The binder covered a largely helical surface of its target, a PIN domain-containing protein from Alphaproteobacteria. Nonpolar side chains formed the middle of this patch, and acidic loops lined one edge.

Target sequence: MALVADASVGLKWVLQEPDSHLAEALLAAEPDLLVPDFWLGEATNVLWLQVRRQRLTPDEARNGLALLRAVVEPVNTAGMNLHEIALDIGLAVNHSTYDTLYIAFAIAMGATSVVVSDAPFARAMRTHPDLAAMVVPLDAWARSQLVD

Starting binder, an 82-residue minibinder: LEEYFDLLDGIDDVDFGDPEAVREARKRLLEAHKGVLEMDDDEEDEEERRLQQELREKVREALIAFAINRRKARAAARAAAQ

Folding the sequences together gives this model.
Amino acid sequence: MALVADASVGLKWVLQEPDSHLAEALLAAEPDLLVPDFWLGEATNVLWLQVRRQRLTPDEARNGLALLRAVVEPVNTAGMNLHEIALDIGLAVNHSTYDTLYIAFAIAMGATSVVVSDAPFARAMRTHPDLAAMVVPLDAWARSQLVD
Amino acid sequence: LEEYFDLLDGIDDVDFGDPEAVREARKRLLEAHKGVLEMDDDEEDEEERRLQQELREKVREALIAFAINRRKARAAARAAAQ
């Protein structure tokens, strides 16, 4: 079965963050790492924000985007009707549908887990009566790879 | 520490058309990555700290290259199957 990761996890490959080393294991993930097409749009906006916050130059942001595009092959989500599912989840856990769209995508793709680094998102999903088990915090996921 | 550098030997020459070679490269990369995760953040020996940082950078670079090459090989295989 496949893994899903949100854009914030993939951005750790191109940004220097305390948990970037944990996210690097996803670059060799088995099963395959799946990302939806809106993943790149979200990642692009974050790179723009890093330039605005003077953490990156424009060229560094362009290089980061090029790396992300080289590493992932986003899945076209047209026709998957994710928005109704994402809204239902967002209402159930009181959380942004920009994030719950990743859960909807995982359901549509039959993925076993969604790797999440955003603590508020992970906390919100722990309250979901049926879907909490799909969400795996990045640190827990990365540590599980070390046991083998 | 040098055992983890040894895991990276030949990592630039992996034949991504050979599934066994790819599986072996993956295992070696993840073992080296485990070494990176287990390294002592408060190492006081300057040379050891330098080697630790070098390993971190090499493992990161190797994992990025692995992901890119695996994606390219899978895309090529799909195209050939059509």

The binder's second helix lay along target His21, Ala25, Ala28 and Leu146. Its third helix crossed target Leu27, Leu67 and Val71, then presented arginines to target Glu30, Asp32 and Glu73.

All structures and outcomes here come from computed predictions, not measurements. Each mutant was built on the best design so far, the incumbent, and compared with it. Substitutions always refer to the binder, and target residues are marked as such.

## Mutant 1: positions 37 and 58

Benchmarked against the starting design, the Leu37→Ile, Lys58→Asn mutant ranked higher for predicted binding. Leu37 had rested against target His21, Leu22 and Leu146, and isoleucine, equally nonpolar but branched nearer the backbone, kept only the leucines. Position 58 had no lasting contact in either form, so the contacts did not explain the gain. Both substitutions were carried forward.

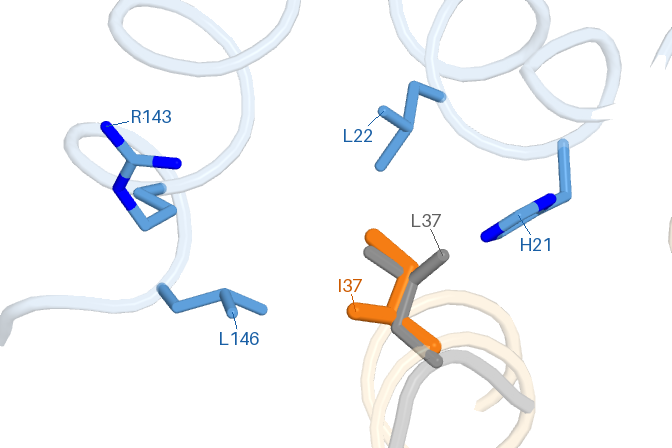
Leu37→Ile near target His21, Leu22 and Leu146, with the old side chain gray, the new one orange and target residues blue. These views use one predicted model apiece and draw its polar contacts as dashes; a bond that most other predictions lack is treated as absent in the text.

## Mutant 2: positions 39 and 71

Together, Met39→Phe and Arg71→Lys were predicted to weaken binding. Arg71 had hydrogen-bonded to the backbone of target Ala70; lysine bonded instead to that of target Arg69 and Val72, staying against target Glu73. Loop position 39 remained out of contact, while Ile37 lost target Leu22. Neither substitution could be blamed alone, and the incumbent stayed.

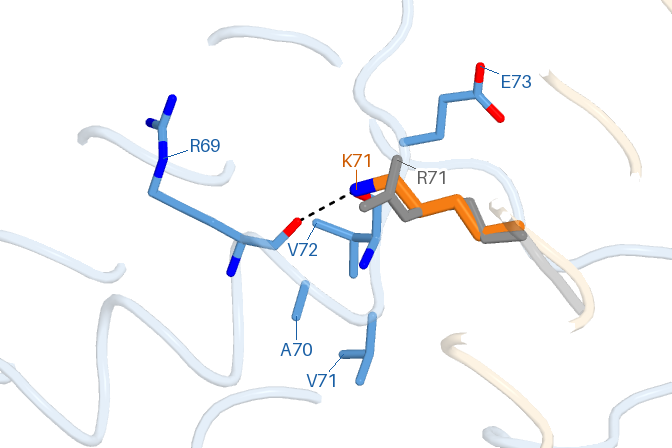
Arg71→Lys beside target Arg69 through Glu73.

## Mutant 3: positions 6, 33, 71 and 75

In terms of predicted binding, Asp6→Glu, His33→Leu, Arg71→Lys and Ala75→Ile made the binder superior to the incumbent. Leu33 gave up histidine's hydrogen bond to the target His21 backbone and nestled against target His21, Glu24 and Ala25. Ile75 reached target Glu73, which alanine had not. Lys71 bonded to the backbone of target Arg69, Ala70 and Val72, and position 6 stayed clear of the interface.

Elsewhere, Leu30 gained target Leu146 as Ile37 lost it, and Arg60 lost its salt bridge to target Glu24. Added nonpolar packing plausibly helped, though no substitution was isolated. Lys71 had now appeared in both a loss and a gain, showing how little a combination reveals about one member. This mutant became the incumbent.

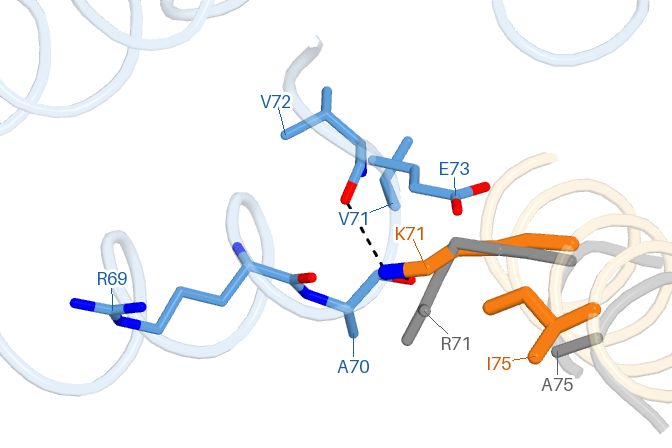
Arg71→Lys and Ala75→Ile beside target Arg69 through Glu73.

## Mutant 4: positions 24 and 25

With Glu24→Ala and Ala25→Ile in the binder, modelled binding appeared essentially unaffected. Neither position engaged the target before or after, which probably explains the tolerance. Arg74 gained a salt bridge to target Glu73, and Arg26 lost touch with target Glu30. The substitutions were not kept.

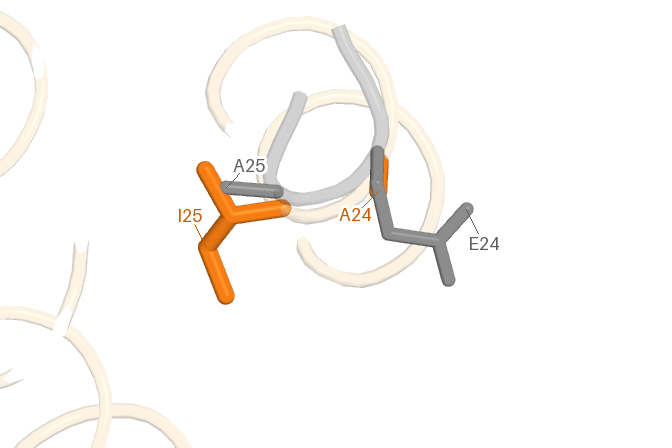
Glu24→Ala and Ala25→Ile on the binder, with no target residue near enough to draw.

## Mutant 5: positions 30 and 64

The outcome of Leu30→Lys with Ile64→Leu was a large loss of predicted binding. Leu30 had sat among target Ala25, Ala28 and Leu146; lysine exchanged all this for a hydrogen bond to the target Gln145 backbone. A charge probably suited that nonpolar pocket poorly. Leu64 kept target Leu67 and added target Leu27, but could not be assumed harmless.

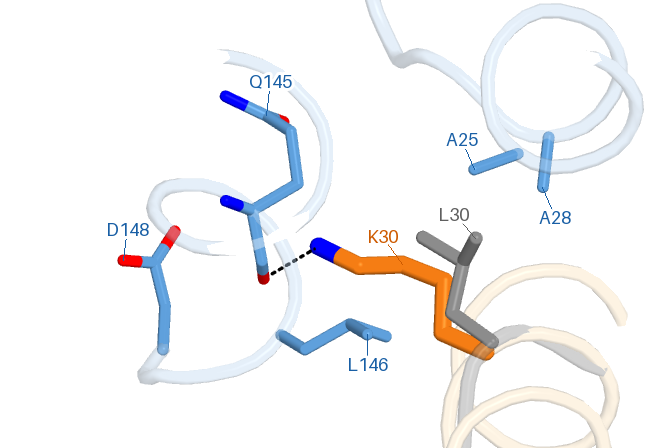
Leu30→Lys near target Ala25, Ala28, Gln145 and Leu146.

## Mutant 6: positions 26, 30, 56 and 63

Against the incumbent, the mutant carrying Arg26→Phe, Leu30→Asp, Arg56→Lys and Leu63→Met ranked far lower for predicted binding. It could not be placed reliably, so its contacts were unknown. Phenylalanine could not reproduce Arg26's side-chain hydrogen bonding, presumably the link to the target Ala28 backbone, and aspartate put charge where leucine had packed. The milder changes affected residues that had touched target His21 (Arg56) and target Glu24 and Leu27 (Leu63).

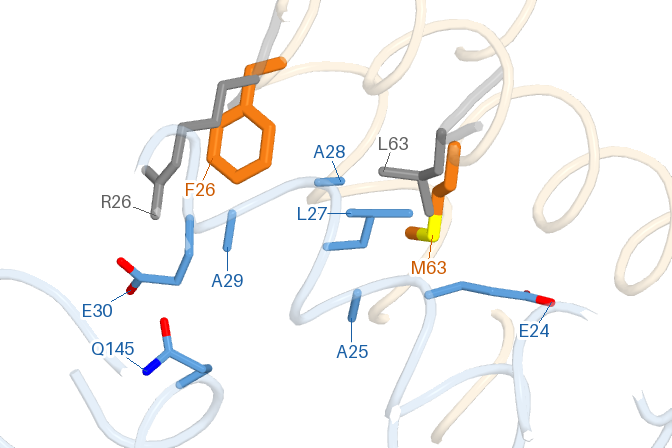
Arg26→Phe and Leu63→Met near target Glu24, Leu27, Ala28 and Glu30.

## Mutant 7: positions 30, 63, 71 and 78

Leu30→Asn, Leu63→Tyr, Lys71→Ile and Arg78→Tyr were predicted to weaken binding greatly, leaving no dependable model of the complex. Position 30 turned polar and position 63 grew bulkier. Isoleucine lacked the amine that Lys71 offered the target backbone, and tyrosine lacked the charge that paired Arg78 with target Glu73. Any of these might have contributed.

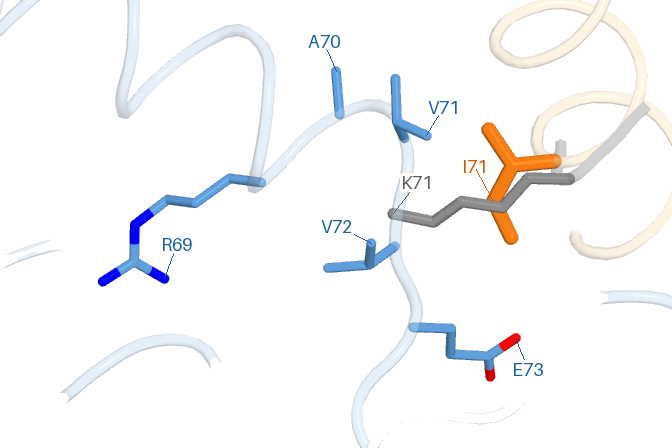
Lys71→Ile, overlaid on the incumbent's pose, beside target Arg69 through Glu73.

## Mutant 8: positions 64 and 72

For binding the target, Ile64→Leu with Lys72→Glu made the binder far inferior to the incumbent, by prediction. Isoleucine had packed against target Leu67, whereas leucine only grazed it and target Trp13, Glu24 and Leu27. Arg26 and Leu30 slid from target Ala28 to Ala29.

Both mutants containing Leu64 had fared badly, suggesting that isoleucine's shape mattered. However, Glu72, although out of contact, also reversed a charge on the helix facing the acidic loops.

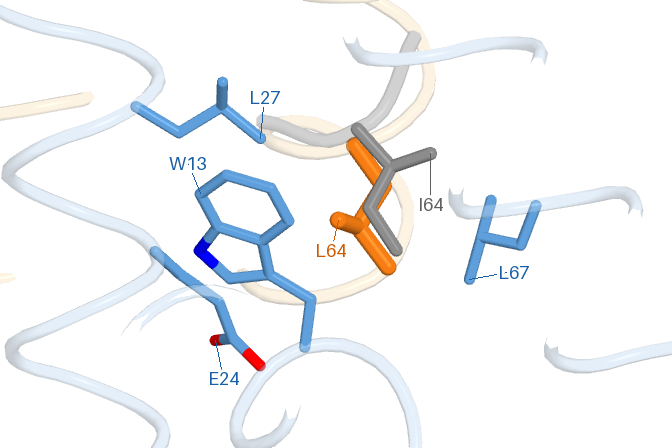
Ile64→Leu among target Trp13, Glu24, Leu27 and Leu67.

## Mutant 9: positions 37, 63, 71 and 75

In the presence of Ile37→Leu, Leu63→Ser, Lys71→Arg and Ile75→Lys, modelled binding appeared diminished. Leu37 regained target Leu146, but the small serine lost target Glu24, keeping only Leu27. Arg71 lacked lysine's bond to the target Val72 backbone. Lys75 made no lasting contact, although it replaced a residue touching target Glu73: opposite charges did not guarantee a salt bridge. Reduced packing was a plausible cause.

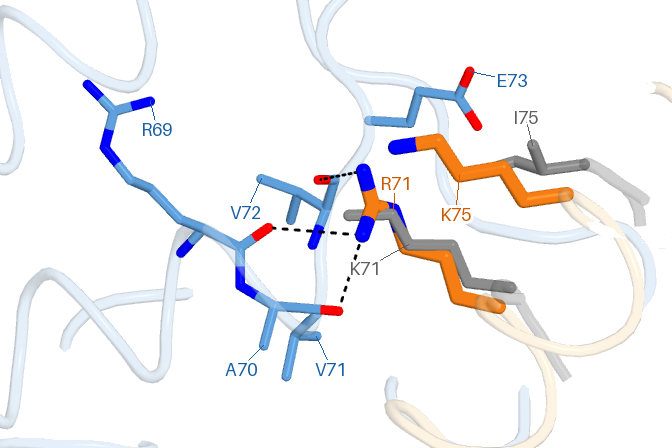
Lys71→Arg and Ile75→Lys beside target Arg69 through Glu73.

## Mutant 10: positions 30, 60, 70 and 71

The computed outcome of Leu30→Asp, Arg60→Ser, Arg70→Gln and Lys71→Arg was a large loss of binding. The binder shifted, and Asp30 held none of leucine's contacts. Ser60 hydrogen-bonded to target Glu24 but lost the target Trp13 backbone. Arg70 had touched target Ala28, bonded to the target Ala29 backbone and paired with target Glu30 and Asp32; neutral glutamine merely rested on target Pro31. A new salt bridge from Arg71 to target Glu73 evidently did not compensate.

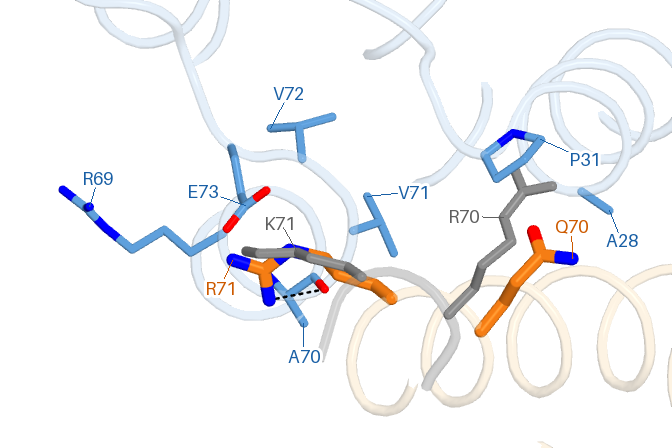
Lys71→Arg and Arg70→Gln near target Ala28, Pro31 and Glu73.

## Mutant 11: positions 56 and 74

Measured against the incumbent in the model, the Arg56→Thr, Arg74→Tyr mutant ranked far lower for binding, with no trustworthy placement. Tyrosine could not replace Arg74's salt bridges to target Glu30 and Asp32, and threonine was probably too short to reach target His21. Both changes removed positive charge opposite an acidic surface.

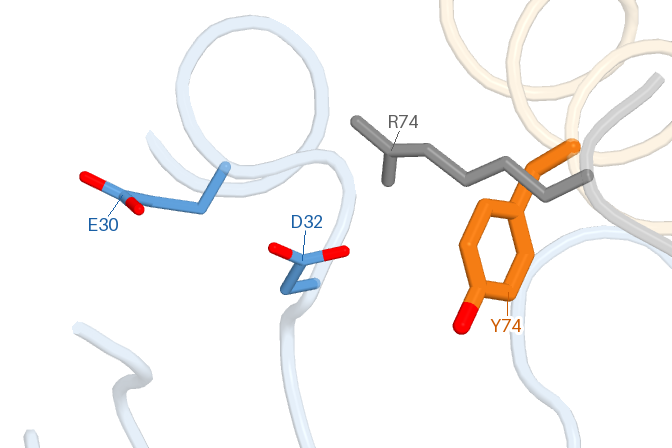
Arg74→Tyr beside target Glu30 and Asp32.

## Mutant 12: positions 30, 33, 34 and 68

Leu30→Tyr, Leu33→His, Lys34→Thr and Ile68→Phe were expected to weaken binding sharply. Tyr30 only brushed target Gln145 and Leu146, suggesting that a large ring could not stand in for leucine. His33 recovered its bond to the target His21 backbone but lost target Glu24. Thr34 let go of target Leu146, and Phe68 kept target Ala70 but lost Val71. Packing had thinned on both helices.

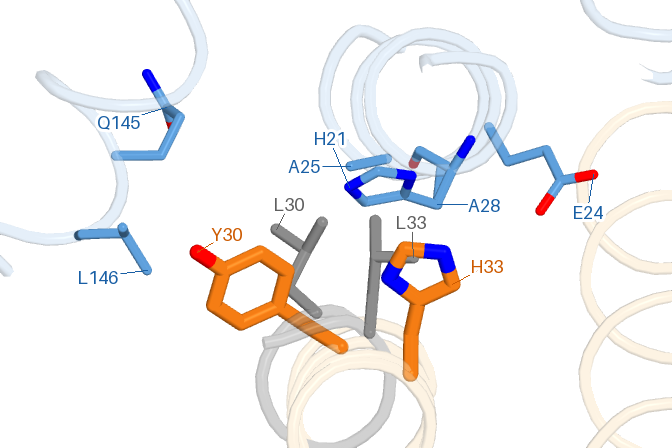
Leu30→Tyr and Leu33→His near target His21, Ala25, Ala28 and Leu146.

## Mutant 13: positions 26, 34, 56 and 78

In predicted binding, Arg26→Leu, Lys34→Glu, Arg56→Pro and Arg78→Met left the binder far inferior to the incumbent. No reliable complex emerged. The replaced residues, all positive, had met target Ala28 and Glu30, Leu146, His21 and Glu73, respectively. Charge complementarity probably suffered, and proline may also have distorted the third helix.

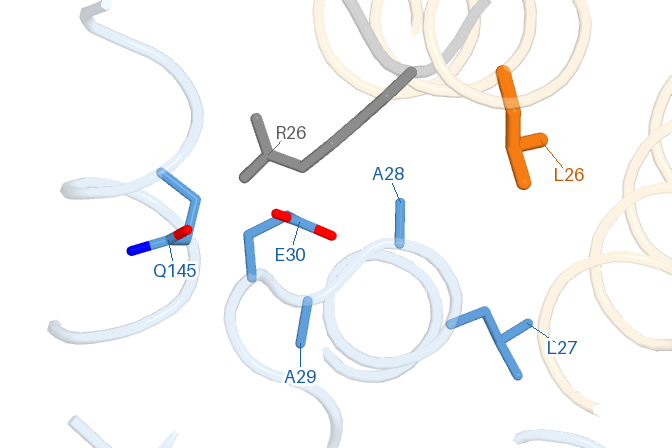
Arg26→Leu, overlaid on the incumbent's pose, near target Ala28, Ala29 and Glu30.

## Mutant 14: positions 30, 36, 63 and 64

With Leu30→Gln, Val36→Ala, Leu63→Val and Ile64→Ala, computed binding appeared greatly diminished, and the binder's position was uncertain. Position 30 became polar, while side chains that had covered target His21, Leu27 and Leu67 all shrank. The nonpolar centre was probably left underfilled.

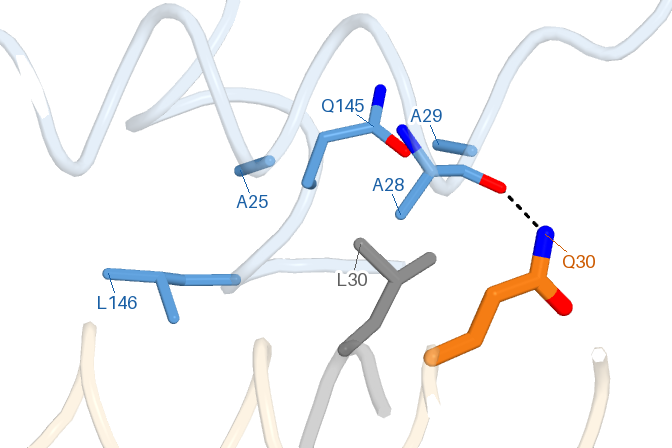
Leu30→Gln near target Ala25, Ala28 and Leu146.

## Mutant 15: positions 26, 33, 66 and 68

The outcome of Arg26→Leu, Leu33→Lys, Phe66→Met and Ile68→Val was a steep loss of predicted binding, without a credible bound arrangement. Position 26 lost its polar group, and position 33 brought charge to a packing site over target Ala25. Methionine removed the ring lying on target Ala28, and valine offered less bulk to target Ala70 and Val71. Their separate effects were unknown.

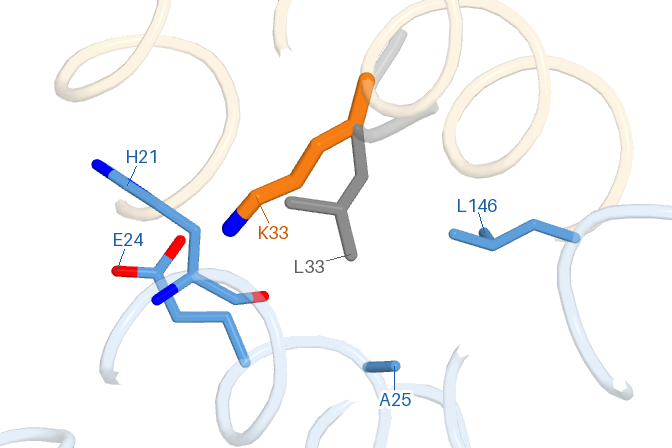
Leu33→Lys, overlaid on the incumbent's pose, near target His21, Glu24 and Ala25.

## Mutant 16: positions 26, 34, 66 and 75

Compared with the incumbent, the Arg26→Asp, Lys34→Tyr, Phe66→Leu and Ile75→Ala mutant ranked far lower for predicted binding and could not be positioned with confidence. Asp26 may have been repelled by target Glu30. Tyrosine replaced the flexible lysine beside target Leu146, and smaller residues took over opposite target Ala28 and Glu73.

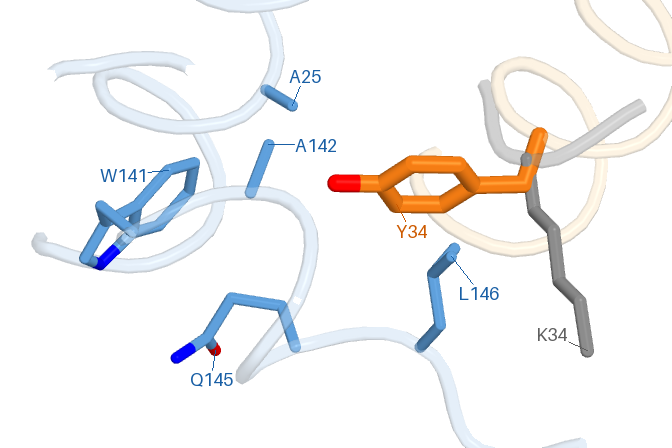
Lys34→Tyr near target Ala25, Gln145 and Leu146.

## The best design and its lessons

Mutant 3 was the best overall, with a confidently modelled interface and better predicted binding than the start. It carried Asp6→Glu, His33→Leu, Leu37→Ile, Lys58→Asn, Arg71→Lys and Ala75→Ile.

Final sequence: LEEYFELLDGIDDVDFGDPEAVREARKRLLEALKGVIEMDDDEEDEEERRLQQELRENVREALIAFAINRKKARIAARAAAQ

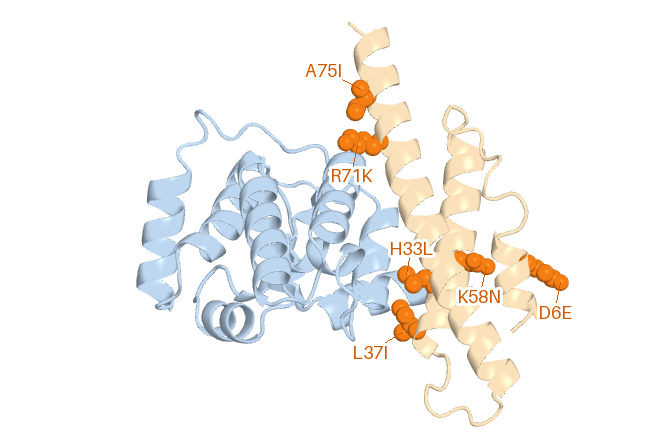
The final complex, with the target pale blue, the binder pale orange and side chains that differ from the start as orange spheres.

Because substitutions always came in groups, each preference below remained an inference. The predictions favored a close-fitting nonpolar centre: binder Leu30 among target Ala25, Ala28 and Leu146, Leu33 and Ile37 near target His21, and Leu63, Ile64, Phe66 and Ile68 across target Leu27, Ala28, Leu67 and Val71.

Around it they favored long, positive side chains: binder Arg26 and Arg60 bonding to the target backbone, and Arg70, Arg74 and Arg78 pairing with target Glu30, Asp32 and Glu73. Position 71 accepted lysine or arginine, and the best design had Ile75 against target Glu73.

They disfavored combinations that put polar, charged or aromatic residues at position 30, reshaped Ile64, shrank the central side chains or removed the arginines facing the acidic edge.